# Antibody mutations against a stress-response A/B barrel protein

The binder covers a surface made of a helix, an adjoining loop and a strand, where exposed hydrophobic side chains lie among basic ones. The target is a stress-response A/B barrel domain-containing protein from Chara braunii, and the binder is an antibody Fv.

Target sequence: MLRHVALLEMKDGTPDSAVAGILTELESLKRTLPAEVKLVNYTFGQDAGLVPSGNAHVAVVADFEDEDGYRAYQSNAEHQAIIKNFIIPHLRKLTTSQFIIKA

Starting design: VH: QVQLVESGPGLVQPSQSLSITCTVSGFSLNNGGIHWVRQSPGKGLEWLGVIQFDIFKEYNAAFISRLSITKDNSKSQVFFKMNSLQPNDTAVYYCDRVDVDLNAMQYWGQGTLVTVSA VL: DVLMTQSPLSLPVSLGDQASISCRSSQTIVERGGYRFLEWYLQKPGQSPKLLIYKVSNRAYGVPDRFSGSGSGTDFTLKISRVEAEDLGVYYCFQSQHDPATFGGGTKLEIK

Backbone model:
């Protein structure tokens, strides 16, 4: 199983409504991603505020059965539209990692 | 200080491929996007495509069958390749940096003229 | 593709005049994610295009306040309240909301 993690650091002054919009669009994507994505788990959220500073503002965690599922996710048109229209306009920095999870 | 420099072949024969290297300095390619735009007497400014944040590429549909944009973050280089050039592909080709705060093409290279012989 | 139609194609002015340049899109430019993807660029002779306005009405770095952008829907306007010699050149509008991103055909601002 392949886990993909994306950490979004938003621009200074990004309104709460923009972050909420991202999360709303990801909830919609969760329902519409096709079977070829082989999605096992898909969770995301705003930083909980447990650390005073330095954390990313939004985290996205997606688990796929295999690498082909991950590639289908990355190329998915609805996912790409969310990135373009909701994420990139407010994004200061993106950090990602992909790693294997043993069953 | 942000700078972009296009390096291209100048003259290309019909049906050949075009390769342009955009070398950047003053910012990290990991954080933001590079757009490609060309300018010709007949068609003016045409947006060709973008590569952003290692997670997003988009190509103008008119060029998607023959265009490839890639990058090497460690070399601070973006690579533009277009196949099957014809004389109407003669243009000045620009690479452009999106400013993270403006989310718009604030920084332009000087451009490189590519002439496709008739 | 979204067609960006500029008018006039050529705008002769005297220095100190007010200038107004129109850009009309074939599809509505609406707010998405808090952002309207409509921009204006100036290209002076022999130079690369230079960003003037982003998000319909925001001036880019170092752009004088005599430049203002406005509009909504399909109709957008760039105004120059008092034209200076350095403002001469070709002005382009640009949208990136609809795929592919497209430029207008340009408006040449020139001396009468």
């Amino acid at each position: 199983m392949l886990r993909h993690v994306a950490l979004l650091e938003m621009k200074d002054g990004t309104p709460d409504s923009a972050v909420a919009g991202i999360l709303t669009e990801l909830e919609s994507l969760k329902r519409t991603l096709p079977a070829e994505v082989k999605l096992v788990n898909y969770t995301f959220g705003q930083d909980a505020g447990l650390v005073p500073s330095g954390n990313a503002h939004v985290a996205v965690v997606a688990d796929f059965e295999d690498e082909d599922g991950y590639r289908a996710y990355q190329s998915n048109a609805e996912h790409q539209a969310i990135i373009k229209n909701f994420i990139i306009p407010h994004l200061r920095k993106l950090t990602t990692s992909q790693f294997i999870i043993k069953a | 200080q942000v700078q972009l420099v296009e390096s291209g072949p100048g003259l290309v024969q019909p049906s050949q491929s075009l390769s342009i290297t955009c070398t950047v300095s003053g910012f990290s390619l990991n954080n933001g996007g590079i757009h490609w735009v060309r300018q010709s007497p007949g068609k003016g400014l045409e947006w060709l495509g973008v590569i952003q944040f290692d997670i997003f590429k988009e190509y103008n549909a008119a060029f998607i069958s023959r265009l490839s944009i890639t990058k090497d973050n460690s070399k601070s280089q973006v690579f533009f390749k277009m196949n099957s050039l014809q004389p109407n592909d003669t243009a000045v080709y620009y690479c452009d940096r999106v400013d993270v705060d403006l989310n718009a093409m604030q920084y332009w290279g000087q451009g490189t003229l590519v002439t496709v012989s008739a | 593709d979204v067609l960006m139609t500029q008018s006039p194609l050529s705008l002769p002015v005297s220095l100190g005049d007010q200038a107004s340049i129109s850009c009309r899109s074939s599809q509505t430019i609406v707010e998405r994610g808090g952002y309207r993807f409509l921009e204006w660029y100036l290209q002076k002779p022999g130079q690369s295009p230079k960003l003037l306005i982003y998000k319909v009405s925001n001036r880019a770095y170092g752009v004088p306040d005599r430049f203002s952008g406005s509009g909504s829907g399909t109709d957008f306007t760039l105004k120059i309240s008092r034209v200076e010699a350095e403002d001469l050149g070709v002005y382009y509008c640009f949208q990136s909301q609809h795929d592919p991103a497209t430029f207008g055909g340009g408006t040449k601002l020139e001396i009468k």

Target residues Q80, I83, K84 and N85 are helical, K11 and I88 through L91 lie in loops, and R92 through L94 form a strand. Numbering is sequential along each chain, not by an antibody scheme.

All structures and effects here are computed predictions rather than measurements. Each candidate is built from and compared with the template, the best design so far.

## Heavy-chain F56->N + N103->Y

Q: Heavy-chain F56, in CDR-H2, rests against target Q80, I83, K84 and I88. Heavy-chain N103, in CDR-H3, grazes target K11, I88 and P89. What happens when both change?

A: Computed binding goes down sharply, and no reliable pose emerges. Asparagine probably cannot replace the ring's broad nonpolar contact, although the tyrosine may share the blame. The template stays.

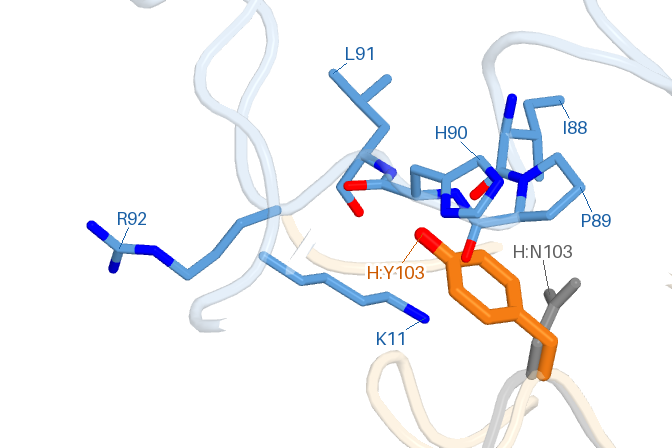
Heavy-chain N103->Y overlaid on the template's pose near target K11, I88 and P89, with the old side chain gray, the new one orange and target residues blue. Dashes in these pictures mark polar contacts in a single prediction; the text follows the consensus of the predictions, so the two can differ.

## Heavy-chain F53->N + I55->D

Q: In CDR-H2, heavy-chain F53 contacts target I88, L91 and L94. Heavy-chain I55 touches target I83 and L94, and its backbone hydrogen-bonds to target Q80. Can polar residues serve here?

A: The pair is predicted to impair binding and is dropped. The model cannot place the binder confidently, plausibly because polar groups shed water poorly against a hydrophobic patch.

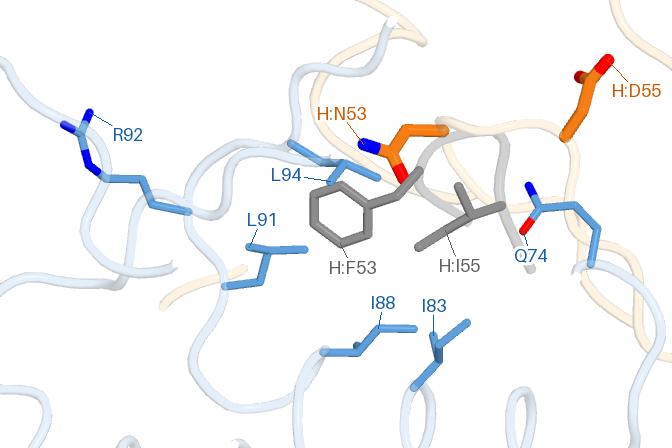
Heavy-chain F53->N + I55->D overlaid on the template's pose near target I83, I88, L91 and L94.

## Heavy-chain F53->D

Q: What if only heavy-chain F53 changes, presenting a carboxylate to target I88, L91 and L94?

A: The modelled interface deteriorates greatly, leaving no dependable pose. This mutation isolates the position, and suggests that the patch needs nonpolar bulk despite the nearby target R92. The phenylalanine stays.

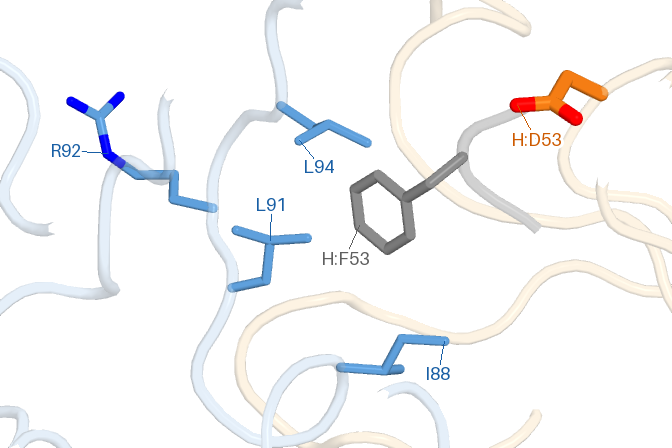
Heavy-chain F53->D overlaid on the template's pose near target I88, L91, R92 and L94.

## Heavy-chain E58->D + light-chain Q97->E

Q: Heavy-chain E58, in CDR-H2, forms a salt bridge with target K84, which light-chain Q97 in CDR-L3 only brushes. What does rearranging the acids do?

A: It is predicted to be neutral, so the template is unchanged. The shorter heavy-chain D58 loses steady contact, while the backbone of light-chain E97 hydrogen-bonds to target K84. These effects may cancel, or both may be small.

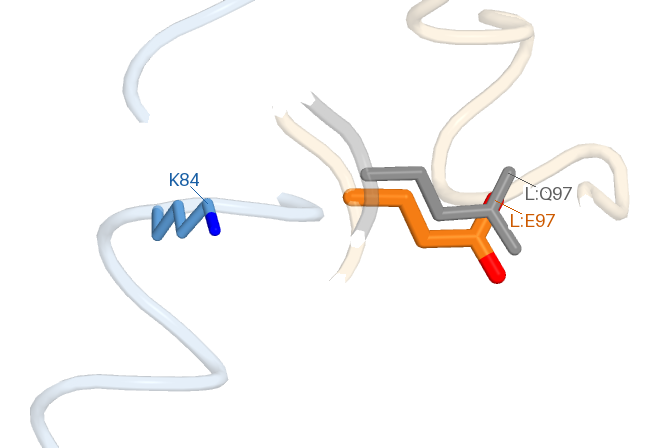
Light-chain Q97->E beside target K84.

## Light-chain G33->R

Q: The backbone of light-chain G33, in CDR-L1, hydrogen-bonds to target H90. How does a long side chain fare here?

A: Computed binding goes down, and the pose becomes uncertain. Glycine probably permits a close approach or a backbone shape that arginine does not, and it is retained.

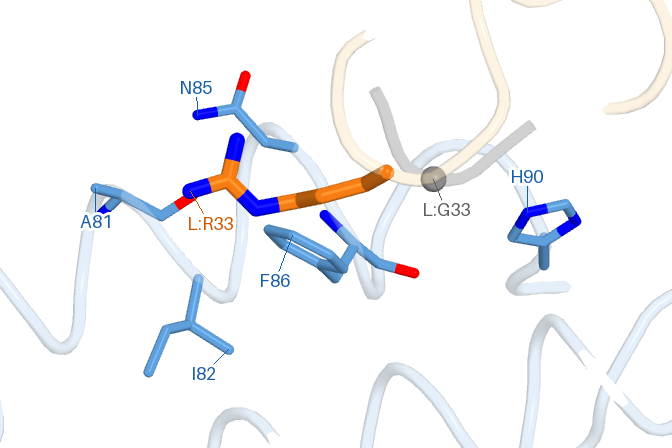
Light-chain G33->R overlaid on the template's pose near target N85, F86 and H90.

## Heavy-chain Q52->E + N103->D

Q: Heavy-chain Q52, in CDR-H2, leans on target I88, and heavy-chain N103 skims target K11, I88 and P89. What follows when both amides become acids?

A: The modelled interface improves, and this candidate becomes the template. Heavy-chain E52 still touches target I88, while heavy-chain D103 forms a salt bridge with target K11. Negative charge plausibly suits this basic surface, but neither mutation can be credited alone.

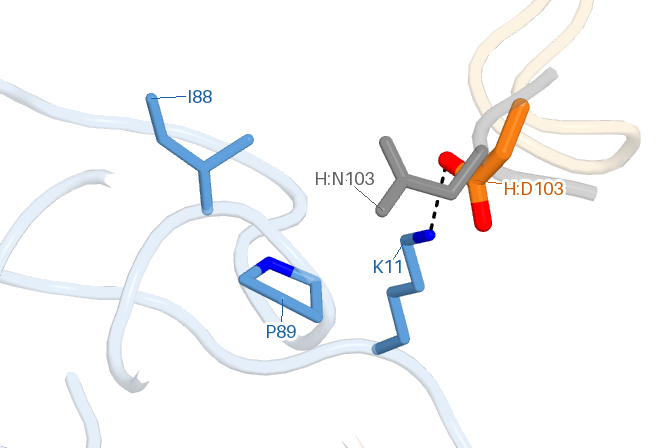
Heavy-chain N103->D beside target K11, I88 and P89.

## Heavy-chain F56->W

Q: Heavy-chain F56 lies across target Q80, I83, K84 and I88. What does a larger ring do?

A: It is predicted to be deleterious and is not kept. Tryptophan retains the helix contacts but loses target I88, which heavy-chain F53 and I55 now touch. The hydrogen bond from heavy-chain I55 to target Q80 also disappears, suggesting that the extra bulk shifts the loop.

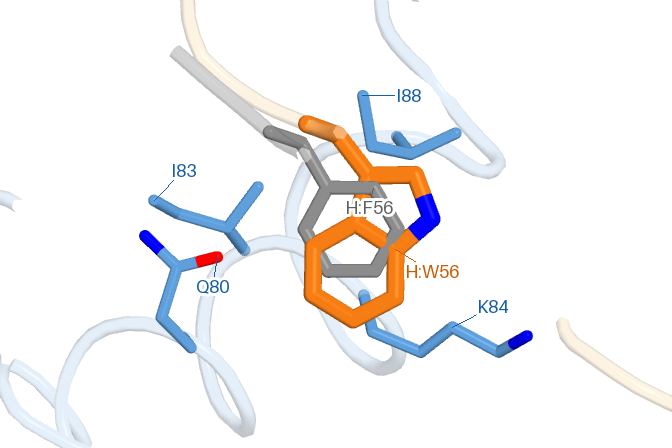
Heavy-chain F56->W beside target Q80, I83, K84 and I88.

## Heavy-chain D103->Y + light-chain R32->N

Q: Heavy-chain D103 pairs with target K11, and light-chain R32, in CDR-L1, lies against target N85. What is the effect of removing both charges?

A: Computed binding goes down, so the template stands. Heavy-chain Y103 trades the salt bridge for packing on target I88 and P89, while light-chain N32 hardly reaches target N85. Losing either a polar partner for the lysine or the arginine's reach could be responsible.

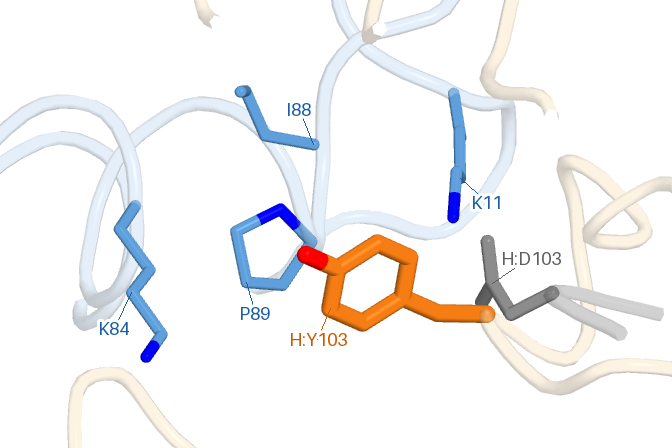
Heavy-chain D103->Y beside target K11, K84, I88 and P89.

## Heavy-chain D103->N + light-chain R36->A

Q: Here heavy-chain D103, the salt-bridge partner of target K11, reverts to asparagine. Light-chain R36, in CDR-L1, has no stable target contact. How does this pair do?

A: The modelled interface improves greatly, giving a new template. Heavy-chain N103 hydrogen-bonds to target K11 and the backbone of target I88. Light-chain A36 makes no steady contact, but light-chain F37 now packs against target P89, and light-chain K55 sits near the like-charged target K11.

The starting design also has this asparagine, without those bonds, so its surroundings seem to matter. Removing the arginine may reduce repulsion or let CDR-L1 settle, though that mutation is not tested alone.

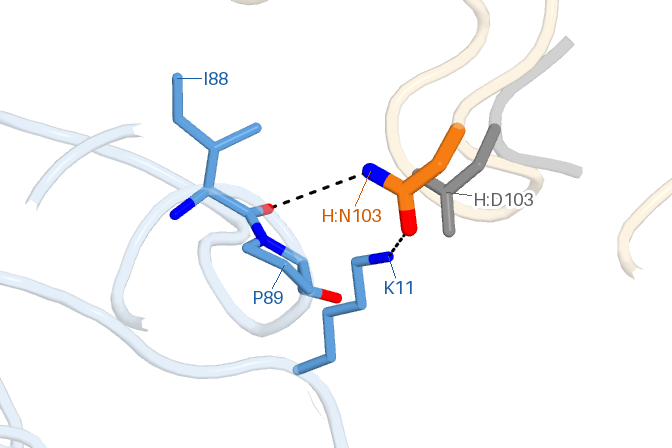
Heavy-chain D103->N beside target K11, I88 and P89.

## Light-chain F37->E + S96->Y

Q: Light-chain F37, in CDR-L1, covers target P89, while light-chain S96, in CDR-L3, scarcely meets target K84. What comes of losing one ring and adding another?

A: The pair is predicted to impair binding severely and is discarded. Light-chain Y96 packs against target K84, but light-chain E37 has no steady contact. Heavy-chain N103 loses its hydrogen bonds, as does light-chain R32 with the target K84 backbone. Uncovering the proline or crowding the lysine could each unsettle the site.

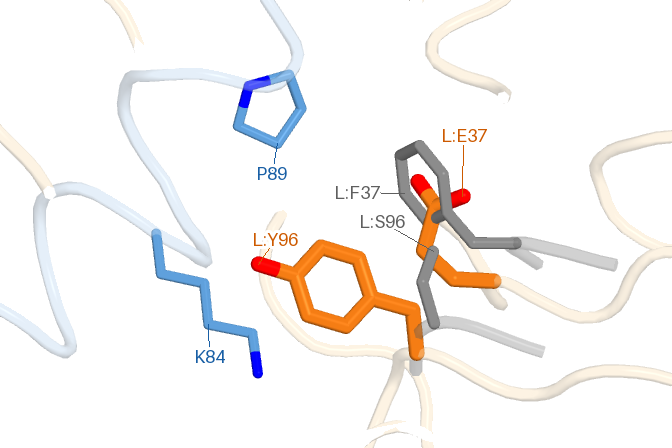
Light-chain F37->E + S96->Y beside target K84 and P89.

## Heavy-chain E58->P + light-chain K55->R

Q: Heavy-chain E58 bridges to target K84, and light-chain K55, in CDR-L2, lies close to target K11. What do proline and arginine bring?

A: Computed binding goes down steeply, and the template holds. Neither new residue contacts the target steadily. Heavy-chain V100 leaves target R92, and light-chain R32 finds target E25 and E78, suggesting a shifted pose. Since aspartate also loses the bridge in a neutral candidate, proline's backbone constraint or the accompanying arginine may matter more.

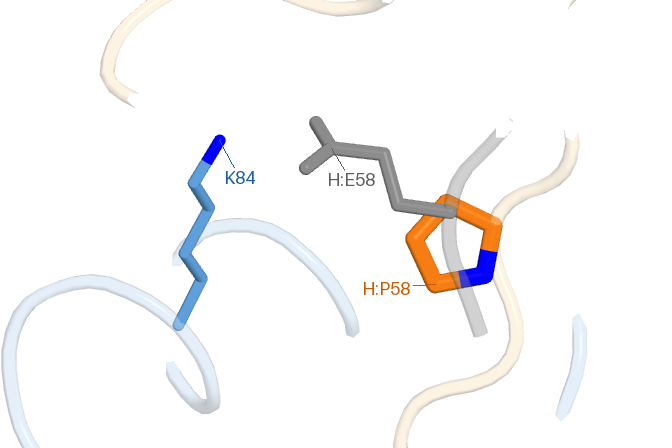
Heavy-chain E58->P beside target K84.

## Light-chain D99->L

Q: Light-chain D99, in CDR-L3, also forms a salt bridge with target K84. How does leucine compare?

A: The modelled interface deteriorates, and the mutation is left behind. Leucine packs against target K84, but that lysine loses its contacts with heavy-chain E58 and light-chain R32. The nonpolar side chain appears to disturb the lysine's other partners.

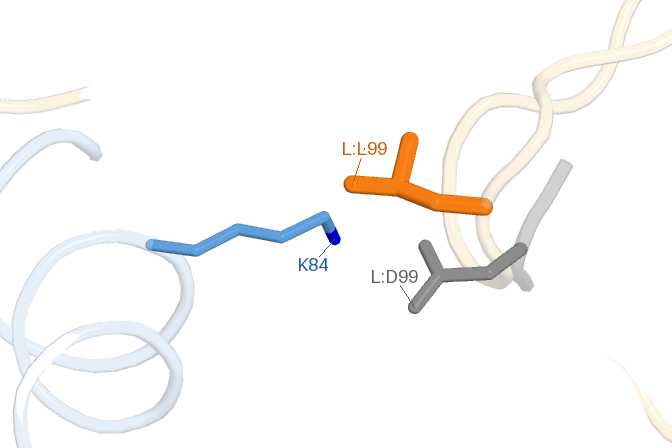
Light-chain D99->L beside target K84.

## Heavy-chain E58->S + light-chain R32->K

Q: Heavy-chain E58 pairs with target K84. Light-chain R32 hydrogen-bonds to that lysine's backbone and lies along target K84 and N85. Can serine and lysine substitute?

A: They are predicted to be deleterious, leaving the template in place. Heavy-chain S58 loses steady contact, light-chain K32 keeps only target N85, and light-chain G33 loses its backbone bond to target N85. Arginine's hydrogen-bonding geometry may count beyond its charge, though the lost acid could also contribute.

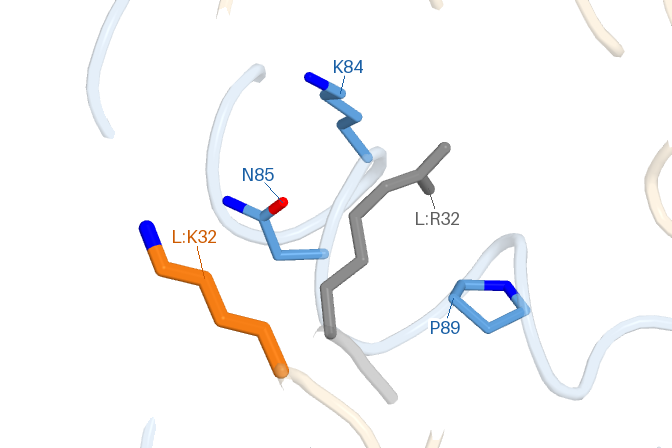
Light-chain R32->K beside target K84, N85 and P89.

## Heavy-chain F53->S + V100->G

Q: Heavy-chain F53 sits on target L91 and L94. Heavy-chain V100, in CDR-H3, touches target R92 and bonds through its backbone to target K11. What happens when both shrink?

A: Computed binding goes down heavily, with no trustworthy pose, and neither mutation is kept. Both remove nonpolar surface facing the strand, which fits the earlier results for polar replacements of heavy-chain F53.

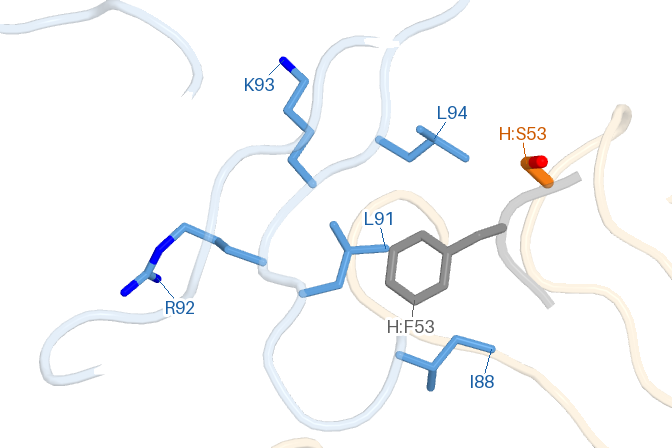
Heavy-chain F53->S beside target I88, L91, R92, K93 and L94.

## Light-chain G33->K + S96->D

Q: The backbone of light-chain G33 hydrogen-bonds to target H90 and the backbone of target N85. Light-chain S96 grazes target K84. How do opposite charges fare at these positions?

A: The modelled interface deteriorates markedly, so the template remains. Light-chain K33 touches target N85 without the glycine's bonds, light-chain D96 still only grazes target K84, and light-chain R32 loses its hold on the helix. The added side chain probably pushes CDR-L1 away.

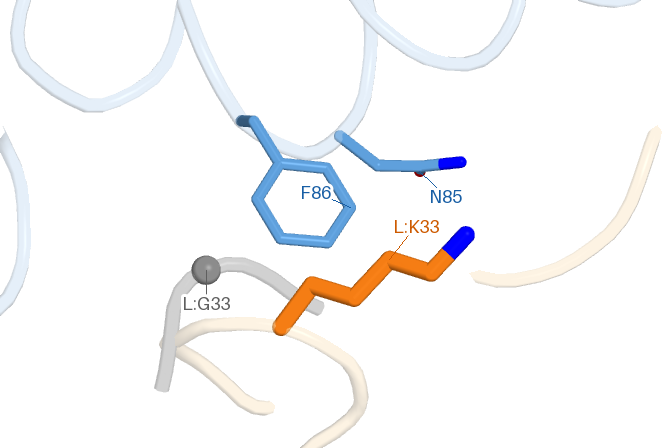
Light-chain G33->K near target N85 and F86, with the template overlaid on the candidate's pose.

## Light-chain R32->Y + G33->R

Q: Together, light-chain R32 and G33 engage target K84, N85 and H90. What if the arginine moves along one position and tyrosine takes its place?

A: This is predicted to be strongly deleterious and is not adopted. No pose can be assigned with confidence. Replacing the glycine is unfavorable even alone, and losing the original arginine may compound it.

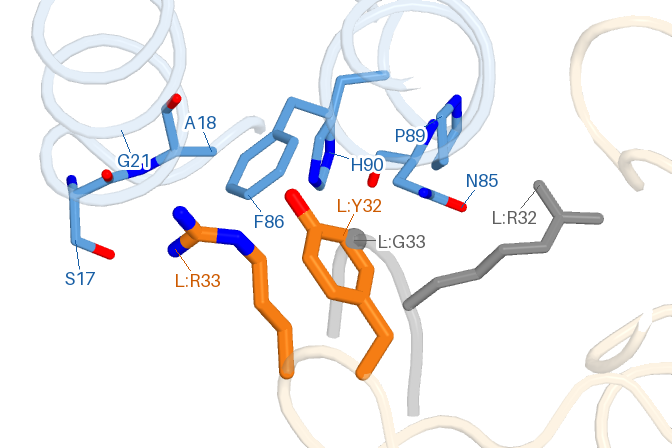
Light-chain R32->Y + G33->R overlaid on the template's pose near target N85, F86, P89 and H90.

## Light-chain D99->N

Q: Light-chain D99 is salt-bridged to target K84. What does an uncharged side chain of similar shape do?

A: It is predicted to improve binding and becomes the template. Light-chain N99 has no steady target contact, so the contacts do not explain the gain. Heavy-chain E58 keeps its bridge to target K84, which suggests that leucine's problem is disruption rather than lost charge.

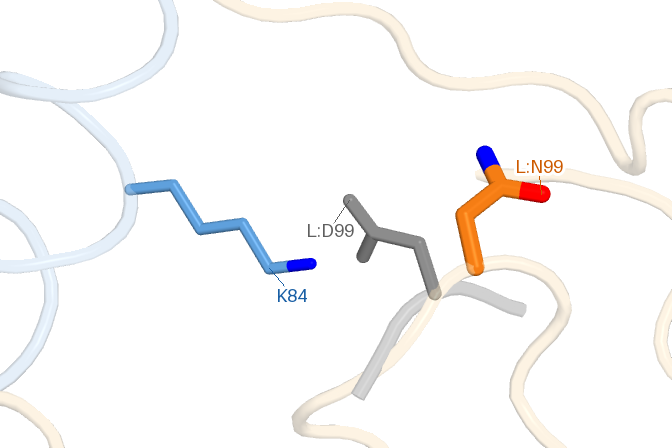
Light-chain D99->N beside target K84.

## The resulting design

The best design carries heavy-chain Q52->E + light-chain R36->A + light-chain D99->N. Its computed binding is far above that of the starting design, and its interface is predicted with confidence.

Final design: VH: QVQLVESGPGLVQPSQSLSITCTVSGFSLNNGGIHWVRQSPGKGLEWLGVIEFDIFKEYNAAFISRLSITKDNSKSQVFFKMNSLQPNDTAVYYCDRVDVDLNAMQYWGQGTLVTVSA VL: DVLMTQSPLSLPVSLGDQASISCRSSQTIVERGGYAFLEWYLQKPGQSPKLLIYKVSNRAYGVPDRFSGSGSGTDFTLKISRVEAEDLGVYYCFQSQHNPATFGGGTKLEIK

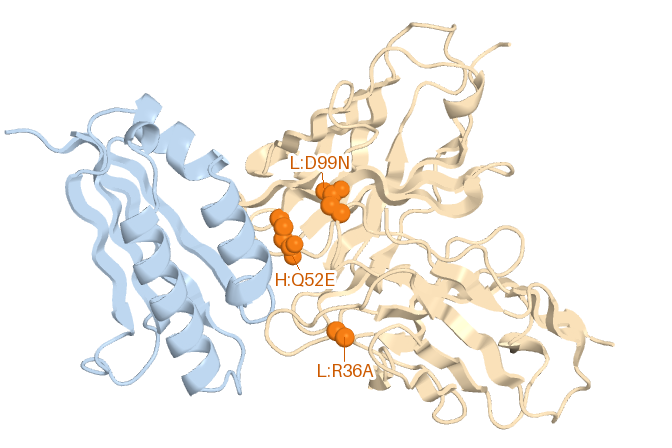
The final complex, with the target pale blue, the binder pale orange and side chains that differ from the start shown as orange spheres.

## What this target wants from a binder

The predictions favor a hydrophobic CDR-H2 over target I83, I88, L91 and L94, with phenylalanine at heavy-chain 53 and 56 and isoleucine between them at 55. Heavy-chain V100 and light-chain F37 extend the packing to target R92 and P89.

Around that core, they favor light-chain R32 and G33 bonding to the end of the helix, heavy-chain E58 facing target K84, and heavy-chain N103 linking target K11 and I88. The best design also has an acid at heavy-chain 52 and a small neutral residue at light-chain 36, though neither is tested alone. At light-chain 99, asparagine is preferred to aspartate, so an extra salt bridge need not help.

They disfavor polar replacements in the hydrophobic core, tryptophan at heavy-chain 56, long basic side chains at light-chain 33 and leucine at light-chain 99.